# Interface variants of a minibinder against acetylpolyamine amidohydrolase

The binder covered a surface of acetylpolyamine amidohydrolase formed mostly by the N-terminal part of the target chain. This surface comprised a helix with charged side chains at one end and nonpolar ones farther along, a neighboring helical segment, and a loop bearing a histidine and an arginine. The binder, a helical protein of 94 residues, met it through its first, third and fourth helices.

Target sequence: MLTYFHPDQSLHHPRTYFSRGRMRMPQEVPERAARLVAAAFAMGFPVREPDDFGIAPIAAVHDTHYLRFLETVHREWKAMPEDWGDEAMSNIFVREPNALRGVLAQAARHLADGSCPVGEHTWRAAYWSAQSALAAAAAVRDGAPAAYALCRPPGHHARVDAAGGFCYLNNAAIAAQALRARHARVAVLDTDMHHGQGIQEIFYARRDVLYVSIHGDPTNFYPAVAGFDDERGAGEGLGYNVNLPMPHGSSEAAFFERVDDALRELRRFAPDALVLSLGFDVYRDDPQSQVAVTTDGFGRLGHLIGALRLPTVIVQEGGYHIESLEANARSFFGGFGALRG

Starting binder sequence: MSEFLEELYREVVKRAEKSLETKDSKKLVEELREVIDRLMEKYGIDEKLKLLVAGAVFSRAIETIYESNQEFANRLRDDHSKYLEEVIEEYLRQ

Predicted structure:
């Protein structure tokens, strides 16, 4: 499987993040990418640097004021007369967005939570993470049966105009939008532990992109503000957003019941191509997990998705149990490849 | 790559834990640079991956010492940035 990773993705070194009343050690670290590159090599995958597709395909998904903000905020933050720390973060919640002047107000608008600090190299790493998604989409658009976008930082929480949940640019949505150039119906399947509220937002009023997400019940669980089963799309998009929340503590068997539900929705939609938002954070020992997927379970998941025999872009999302990442990724790709040759 | 990362992890953790005795972040950066270069050569790891490997090493080292001394972990994070800039420059010249 063609695999895309740019070394500049390793430049993002978050120092901390704020969640549920505590400053926490970062979990979205460069070692995640090292373990996933090792998995790609162990599978015999060619690992390639993406081409630079430029900003235009990113701006097709994201607001251009947001993209300018991400590119400039760290410099403006460090230019303040008082030392505000090394990473741009917000502790202000915008209620009235009019006349948002200065870096603090822009951070309040564009940083949705405390889990998306912007460091010196964050924009560059996120930019090249999005280019890896575009390269994988281009390979599939050009006839590859599948491609792996080894994205880090992850993307599925990034909204049209906001970062959040370790995410800055919505890699999966960018890939799905790029596939629409040659694929009339694109499905995005999200199997990460957390609901991809950014993907949902971007495609909510559209019927040409189906979003299906299997995730932990978002009641008091990130993203907290979206991922409920009554969120079914709007306007032309009504019926093209499908949320499948799981009670916390759900078994592996219960997870696969949700997978079966998701696959029925995909078959009903009959997509021309698939984008898989793949998170390993449903693993039983992952610090973010609320469910009990095993290493063998990832192989079963890969097999079920591979059996769809769709042109597929696999986009890396979560997965924070460093010790198991390589084994879980190898299990998934082994299952995915078993029927596709 | 898997065997390389396993040996690298053990070397990084060992040196990071020992560094708590002196809290000399610049010395730890130098030691970790030597470990990276030596193990990449030993396992024949492609030099194009050095930026990825360097990022992984320093994230592991920072995590190893953080609970014992947050100030030292922060100094390590600052001091390794200079090394990463050198790796970037070498990469871009290729």
């Amino acid at each position: 499987m063609l695999t895309y990773f740019h070394p500049d993705q390793s430049l993002h070194h978050p120092r901390t993040y704020f969640s549920r009343g505590r400053m926490r050690m970062p979990q979205e670290v460069p070692e995640r990418a090292a373990r996933l590159v090792a998995a790609a090599f162990a599978m015999g995958f060619p690992v390639r640097e993406p081409d630079d597709f430029g900003i235009a395909p990113i701006a097709a998904v994201h607001d251009t004021h947001y993209l300018r903000f991400l590119e400039t905020v760290h410099r403006e933050w460090k230019a303040m007369p008082e030392d505000w720390g090394d990473e741009a973060m917000s502790n202000i919640f915008v209620r009235e967005p009019n006349a948002l002047r200065g870096v603090l107000a822009q951070a309040a608008r564009h940083l949705a939570d405390g889990s998306c600090p912007v460091g010196e190299h964050t924009w560059r790493a996120a930019y090249w993470s999005a280019q890896s998604a575009l390269a994988a989409a281009a390979a599939v658009r050009d006839g590859a049966p599948a491609a792996y976008a080894l994205c880090r930082p992850p993307g599925h929480h990034a909204r049209v105009d906001a970062a959040g949940g370790f995410c800055y640019l919505n890699n999966a949505a960018i890939a799905a939008q790029a596939l629409r150039a040659r694929h009339a119906r694109v499905a995005v399947l999200d199997t990460d532990m957390h609901h991809g509220q950014g993907i949902q937002e971007i495609f909510y009023a559209r019927r040409d992109v189906l979003y299906v997400s299997i995730h932990g019940d978002p009641t008091n669980f990130y993203p907290a503000v979206a991922g409920f089963d009554d969120e079914r799309g709007a306007g032309e998009g009504l019926g093209y957003n499908v949320n499948l929340p799981m009670p916390h503590g759900s078994s592996e068997a219960a997870f696969f019941e949700r997978v079966d539900d998701a696959l029925r929705e995909l078959r009903r939609f009959a997509p021309d191509a698939l984008v898989l938002s793949l998170g390993f954070d449903v693993y039983r020992d992952d610090p973010q997990s609320q469910v009990a997927v095993t290493t063998d379970g990832f192989g079963r998941l890969g097999h079920l998705i591979g059996a769809l025999r769709l042109p597929t872009v696999i986009v890396q999302e979560g997965g924070y149990h460093i010790e198991s990442l390589e084994a879980n990724a190898r299990s998934f790709f082994g299952g995915f490849g078993a029927l596709r040759g | 790559m898997s065997e390389f990362l396993e040996e690298l992890y053990r070397e990084v953790v060992k040196r990071a834990e020992k560094s708590l005795e002196t809290k000399d972040s610049k010395k730890l950066v130098e030691e970790l640079r030597e470990v990276i270069d030596r193990l990449m050569e030993k396992y024949g790891i492609d030099e194009k991956l050095k930026l990825l490997v360097a990022g992984a090493v320093f994230s592991r080292a920072i995590e190893t010492i953080y609970e014992s001394n947050q100030e030292f972990a922060n100094r390590l994070r600052d001091d390794h940035s200079k090394y990463l800039e050198e790796v970037i420059e070498e990469y871009l010249r290729q």

All structures and binding changes were computed, and none was measured. Each step was compared with the parent sequence, meaning the best design up to that point.

## The periphery and the binder's first helix

Step 1 introduced Q70P into the binder's fourth helix, where the glutamine had no lasting contact with the target. Carrying Q70P, the modelled complex appeared about as stable as that of the parent sequence, and the change was not kept. The proline did not engage the target either, although binder R60 now lay near the like charge of target R35. Proline can disrupt a helix, but no net cost was evident at this position.

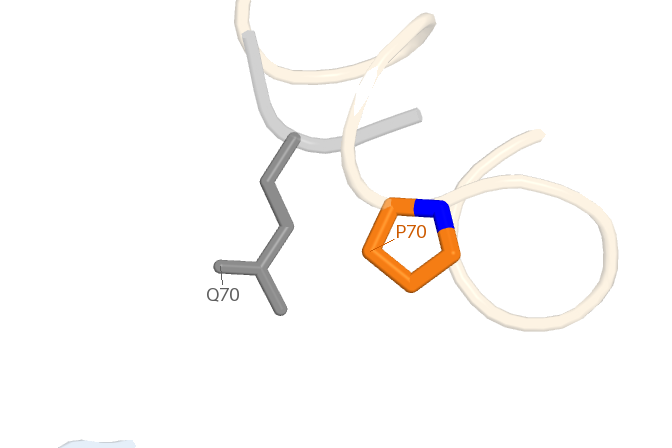
The Q70P site, with the old side chain in gray and the new one in orange; target residues, blue in the close-ups, were too distant to be drawn here. Here and below, any dashes link polar atoms that lie close in one sampled model; the text goes by what most predictions agree on, which may be fewer bonds.

Step 2 made Y9L in the first helix, where the tyrosine only grazed target E31 and R35. The prediction was enhanced binding, and Y9L entered the parent sequence. The leucine made similarly marginal contact with the same pair, and binder R60 again approached target R35. These contacts did not explain the gain. Leucine may simply have suited the helix better than the bulkier aromatic residue.

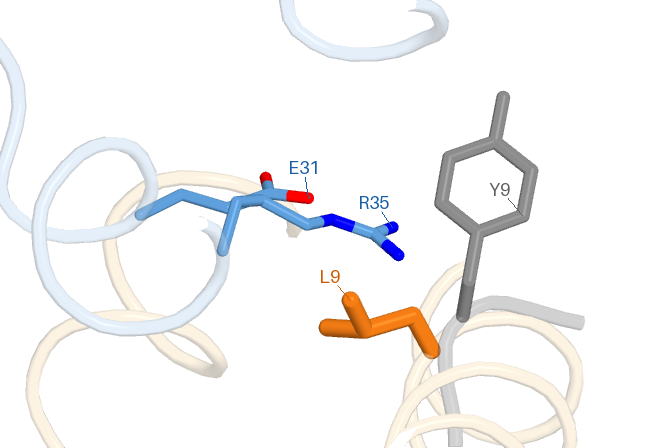
Y9L beside target E31 and R35.

## The target's H13–R15 loop and flanking helices

Step 3 tested R77H in the fourth helix. The arginine had rested against target R15, placing two positive charges together. When introduced into this binder, R77H improved predicted binding, and it was carried forward. The histidine lay against target H13 and R15 and formed a hydrogen bond to the H13 backbone, while binder E63 gained contact with target M25. A largely neutral ring probably eased the repulsion while offering the loop a polar partner.

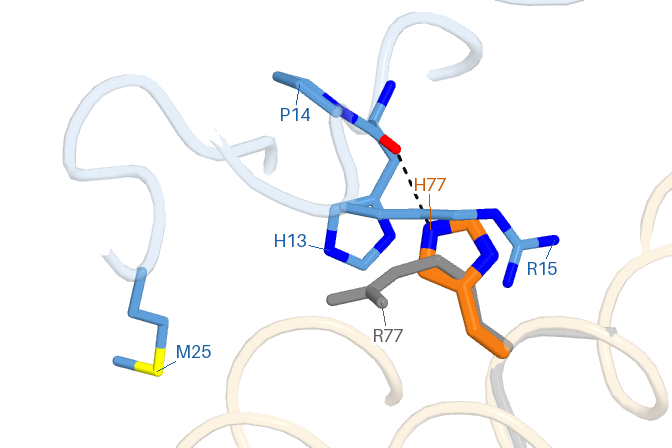
R77H with target H13, P14, R15 and M25.

Step 4 combined L9E/K48F. Binder L9 sat against target E31 in the model of the current parent sequence, and binder K48, in the third helix, just reached target P7. Computed affinity decreased relative to the parent sequence, and neither change was kept. The glutamate formed a salt bridge with target R35 but also lay near the negative charge of target E31. The phenylalanine contacted target P7 and E49. Elsewhere, binder L5 gained contact with target R35, and binder S59 lost its hydrogen bond to the target E31 backbone. Repulsion at position 9 was a plausible cause, although the two changes were not separated.

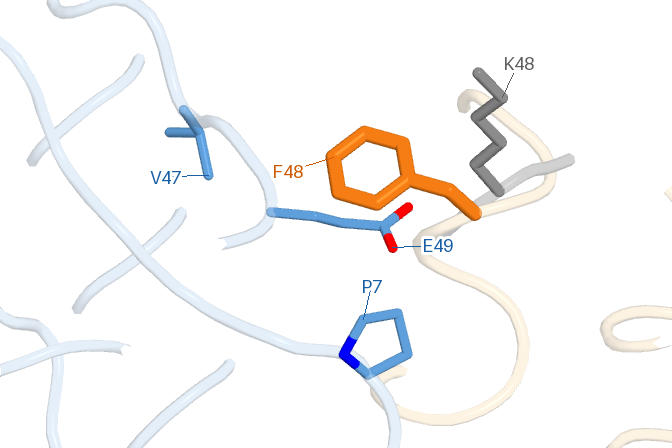
K48F, from L9E/K48F, with target P7, V47 and E49.

Step 5 paired L51K/H77E, replacing a third-helix leucine that touched target P7 and L11 and the histidine that touched target H13 and R15. The model indicated that binding would probably be compromised if both changes were made, so the parent sequence stood. The lysine retained target P7 and formed a salt bridge with target D8, but it lost L11 and approached the positive target R124. The glutamate hydrogen-bonded to target H13 and lay against R15. Binder S59 exchanged its bond to the target E31 backbone for a backbone hydrogen bond with target H13, which binder H80 now also touched. The new polar contacts apparently did not repay the lost packing, though the cost could not be assigned to either change.

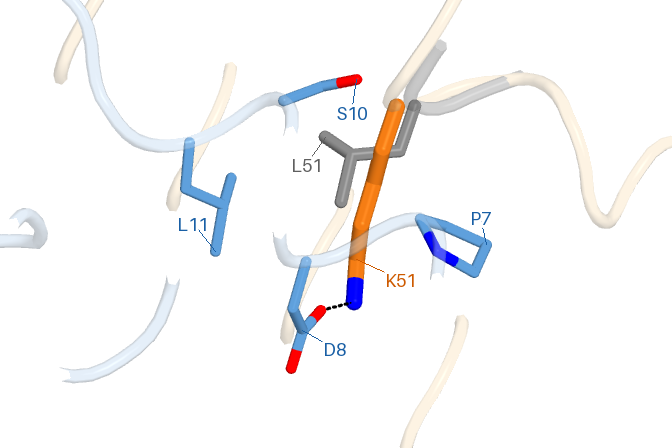
L51K, from L51K/H77E, with target P7, D8, S10 and L11.

Step 6 made the single change H77L, removing the ring that contacted target H13 and R15 and bonded to the H13 backbone. With leucine there, the predicted complex appeared less stable than that of the parent sequence, and histidine was retained. The leucine touched only target R15. Since leucine also avoided charge repulsion, the result suggested that histidine owed part of its advantage to engaging target H13.

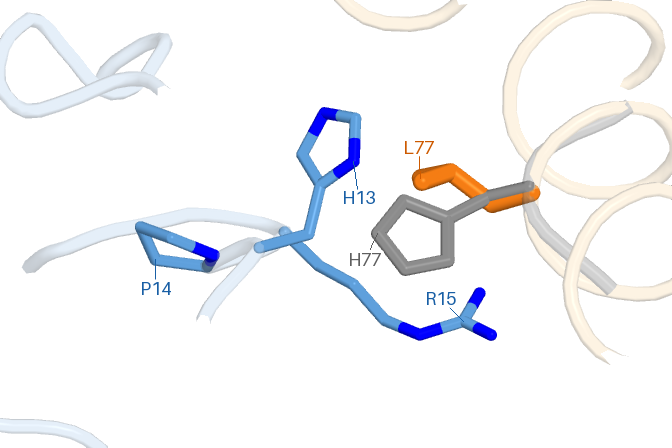
H77L beside target H13, P14 and R15.

## The face of the binder's third helix

Step 7 examined L52E, at a leucine nestled among target F5, A33, A34 and V37. The prediction was reduced binding, and the change was dropped. The glutamate kept contact only with target F5. The likely costs were the lost packing against the target helix and the placement of a charge in a nonpolar patch, where it would shed water without finding a partner.

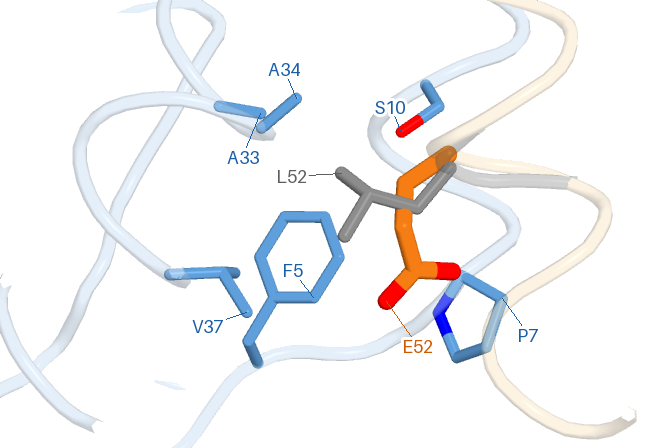
L52E among target F5, P7, S10, A33, A34 and V37.

Step 8 introduced K48W, at the lysine that lightly brushed target P7. In this binder, K48W had essentially no effect on predicted binding, and the lysine stayed. The tryptophan spread across target P7, V47 and E49. This added contact brought no evident benefit, perhaps because it lay at the exposed rim of the interface.

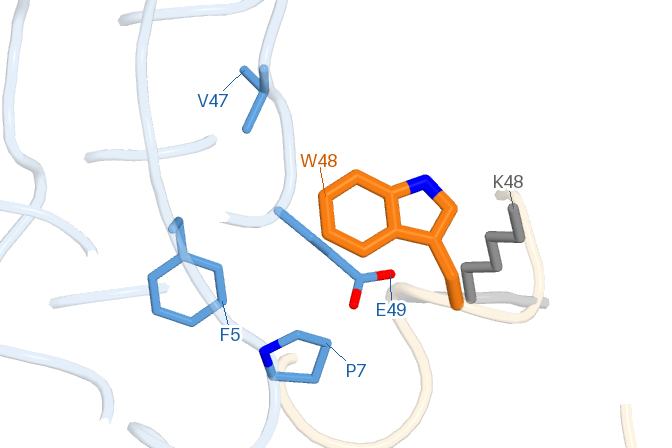
K48W with target F5, P7, V47 and E49.

Step 9 made A56I, where the alanine's methyl group sat against target E31. With the parent sequence as reference, predicted affinity fell sharply, and the change was rejected. The isoleucine reached target A34 as well as E31, but contacts were lost across the interface: binder L5 left target A34, binder S59 lost its bond to the target E31 backbone, and binder H77 no longer rested on target H13. The branched side chain probably did not fit and displaced the binder from its original seat.

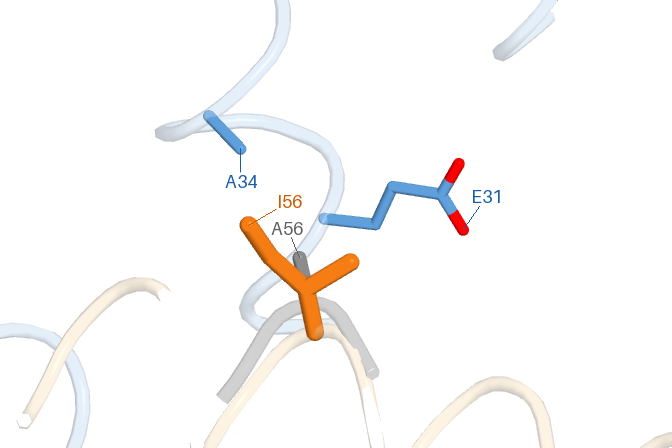
A56I against target E31 and A34.

## Contacts along the binder's third and fourth helices

Step 10 combined I62E/H77E. Binder I62, in the third helix, had only skimmed target H13, whereas binder H77 engaged both H13 and R15 of the target. Were these changes made, binding would be expected to suffer, and neither was adopted. Binder E62 hydrogen-bonded to target H13, binder E77 lay against target R15 in a salt bridge, and binder H80 gained contact with target H13. However, position 77 lost its hold on target H13, and binder S59 again lost its bond to the target E31 backbone. Charge pairing seemed insufficient to offset those losses, although E77 was never tested alone.

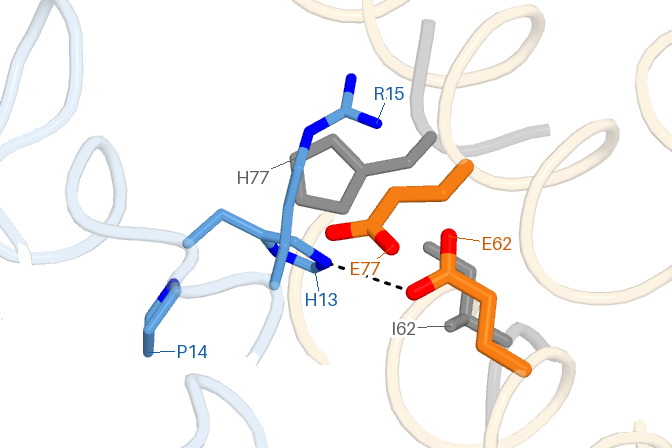
I62E/H77E with target H13, P14 and R15.

Step 11 tested Y66M, at a third-helix tyrosine that leaned on target M25. Carrying Y66M, the modelled complex appeared about as stable as that of the parent sequence, which was left unchanged. The methionine preserved the contact with target M25, suggesting that this site needed no aromatic ring and could accept another sizeable nonpolar side chain.

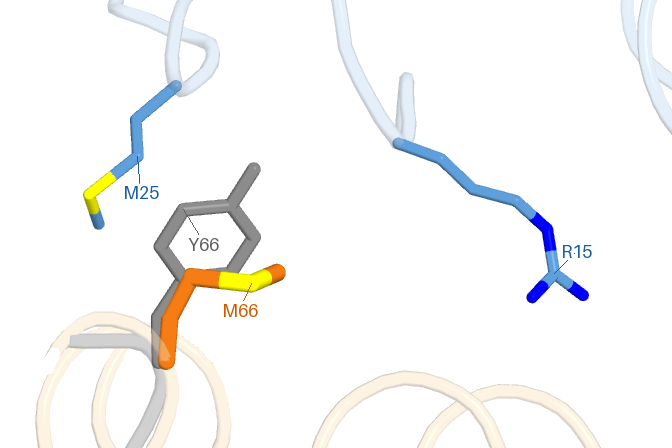
Y66M near target R15 and M25.

Step 12 examined H77Y/D78S, altering both the histidine that lay against target H13 and R15 and the adjacent aspartate, which formed a salt bridge with target R15 but sat near the like charge of target D86. The prediction was weaker binding, and the pair was discarded. The tyrosine reproduced the histidine's contacts, including the backbone hydrogen bond. The serine removed the unfavorable pairing with target D86 but offered target R15 only a hydrogen bond. Loss of the salt bridge was a reasonable explanation, though a cost from the larger ring could not be excluded.

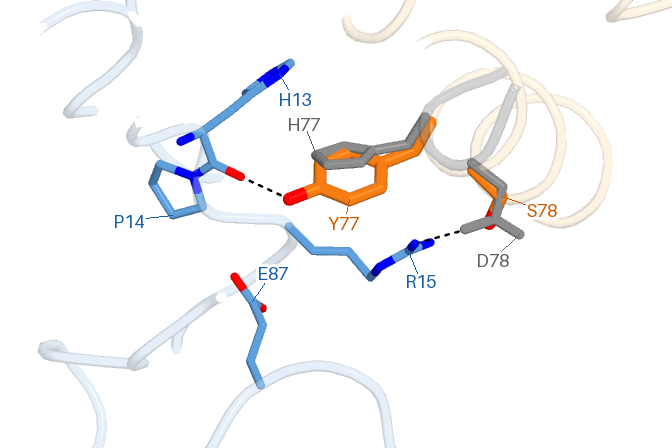
H77Y/D78S with target H13, P14, R15 and E87.

Step 13 made A56H, at the alanine facing target E31. When introduced into this binder, A56H severely impaired predicted binding, and alanine was kept. Like isoleucine, the histidine touched target E31 and A34. Binder S59 lost both its contact with target P30 and its bond to the target E31 backbone, and binder E63 parted from target M25. Two chemically different replacements had thus disturbed neighboring contacts, pointing to size as the likely constraint.

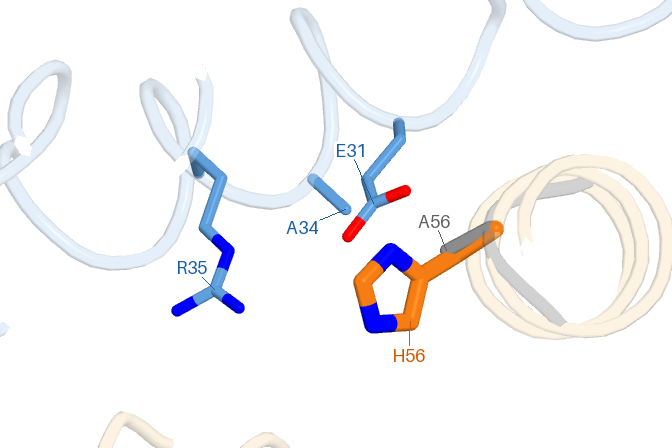
A56H against target E31, A34 and R35.

Step 14 paired F58K/I88H. Binder F58, in the third helix, made glancing contact with target H13, and binder I88, in the fourth, rested on target L11. Computed affinity increased relative to the parent sequence, and both changes were kept. The lysine settled against target H13. The histidine retained target L11, added contacts with target D8 and R124, and hydrogen-bonded to D8. Binder Y91 also gained packing and a hydrogen bond with target H6, and binder D78 no longer lay near target D86. Histidine plausibly suited this partly charged patch better than isoleucine, but neither change could be credited separately.

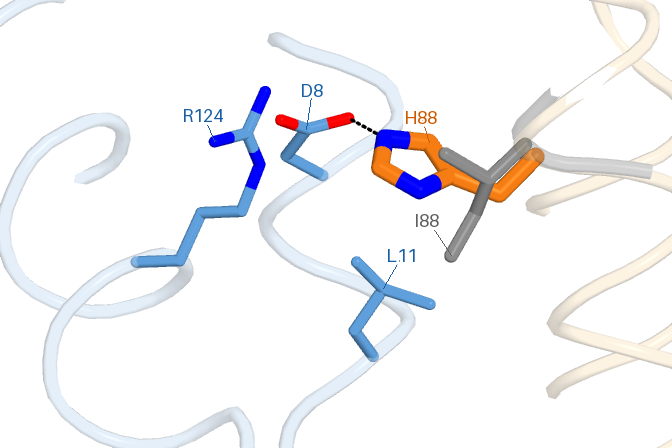
I88H, from F58K/I88H, with target D8, L11 and R124.

## The interface as a whole

The best design came from step 14 and carried Y9L/F58K/R77H/I88H. It was predicted to bind far better than the starting sequence, and its interface was modelled with confidence.

Final binder sequence: MSEFLEELLREVVKRAEKSLETKDSKKLVEELREVIDRLMEKYGIDEKLKLLVAGAVKSRAIETIYESNQEFANRLHDDHSKYLEEVHEEYLRQ

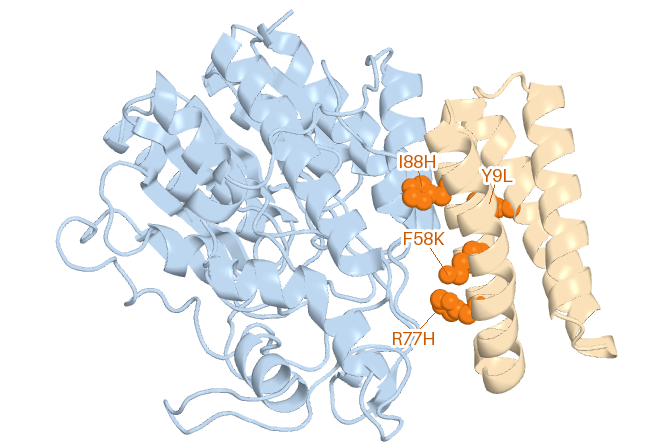
The whole final complex, with the target in pale blue, the binder in pale orange and the side chains that differ from the start as orange spheres.

The predictions favored a closely fitted, nonpolar center, with binder L52 in the patch formed by target F5, A33, A34 and V37, and a small residue, alanine, at position 56 against target E31. Binder M1, L5, L49 and L51 extended this packing, and leucine was preferred to tyrosine at position 9. Binder S59 was never changed, but every variant that lost its bond to the target E31 backbone had weaker predicted binding.

Around that center, the predictions favored polar side chains that could also pack. Histidine at binder position 77 outperformed arginine and leucine and remained against target H13 and R15, although its backbone hydrogen bond was absent from the final model. Binder D78 kept its salt bridge to target R15, and binder K58 and H88 were favored as a pair.

The clearest things to avoid were bulk at binder position 56, a negative charge at 52 and an arginine at 77 facing target R15. Paired changes that gained salt bridges while giving up existing contacts were also disfavored, and neither tryptophan at 48 nor methionine at 66 offered a predicted advantage.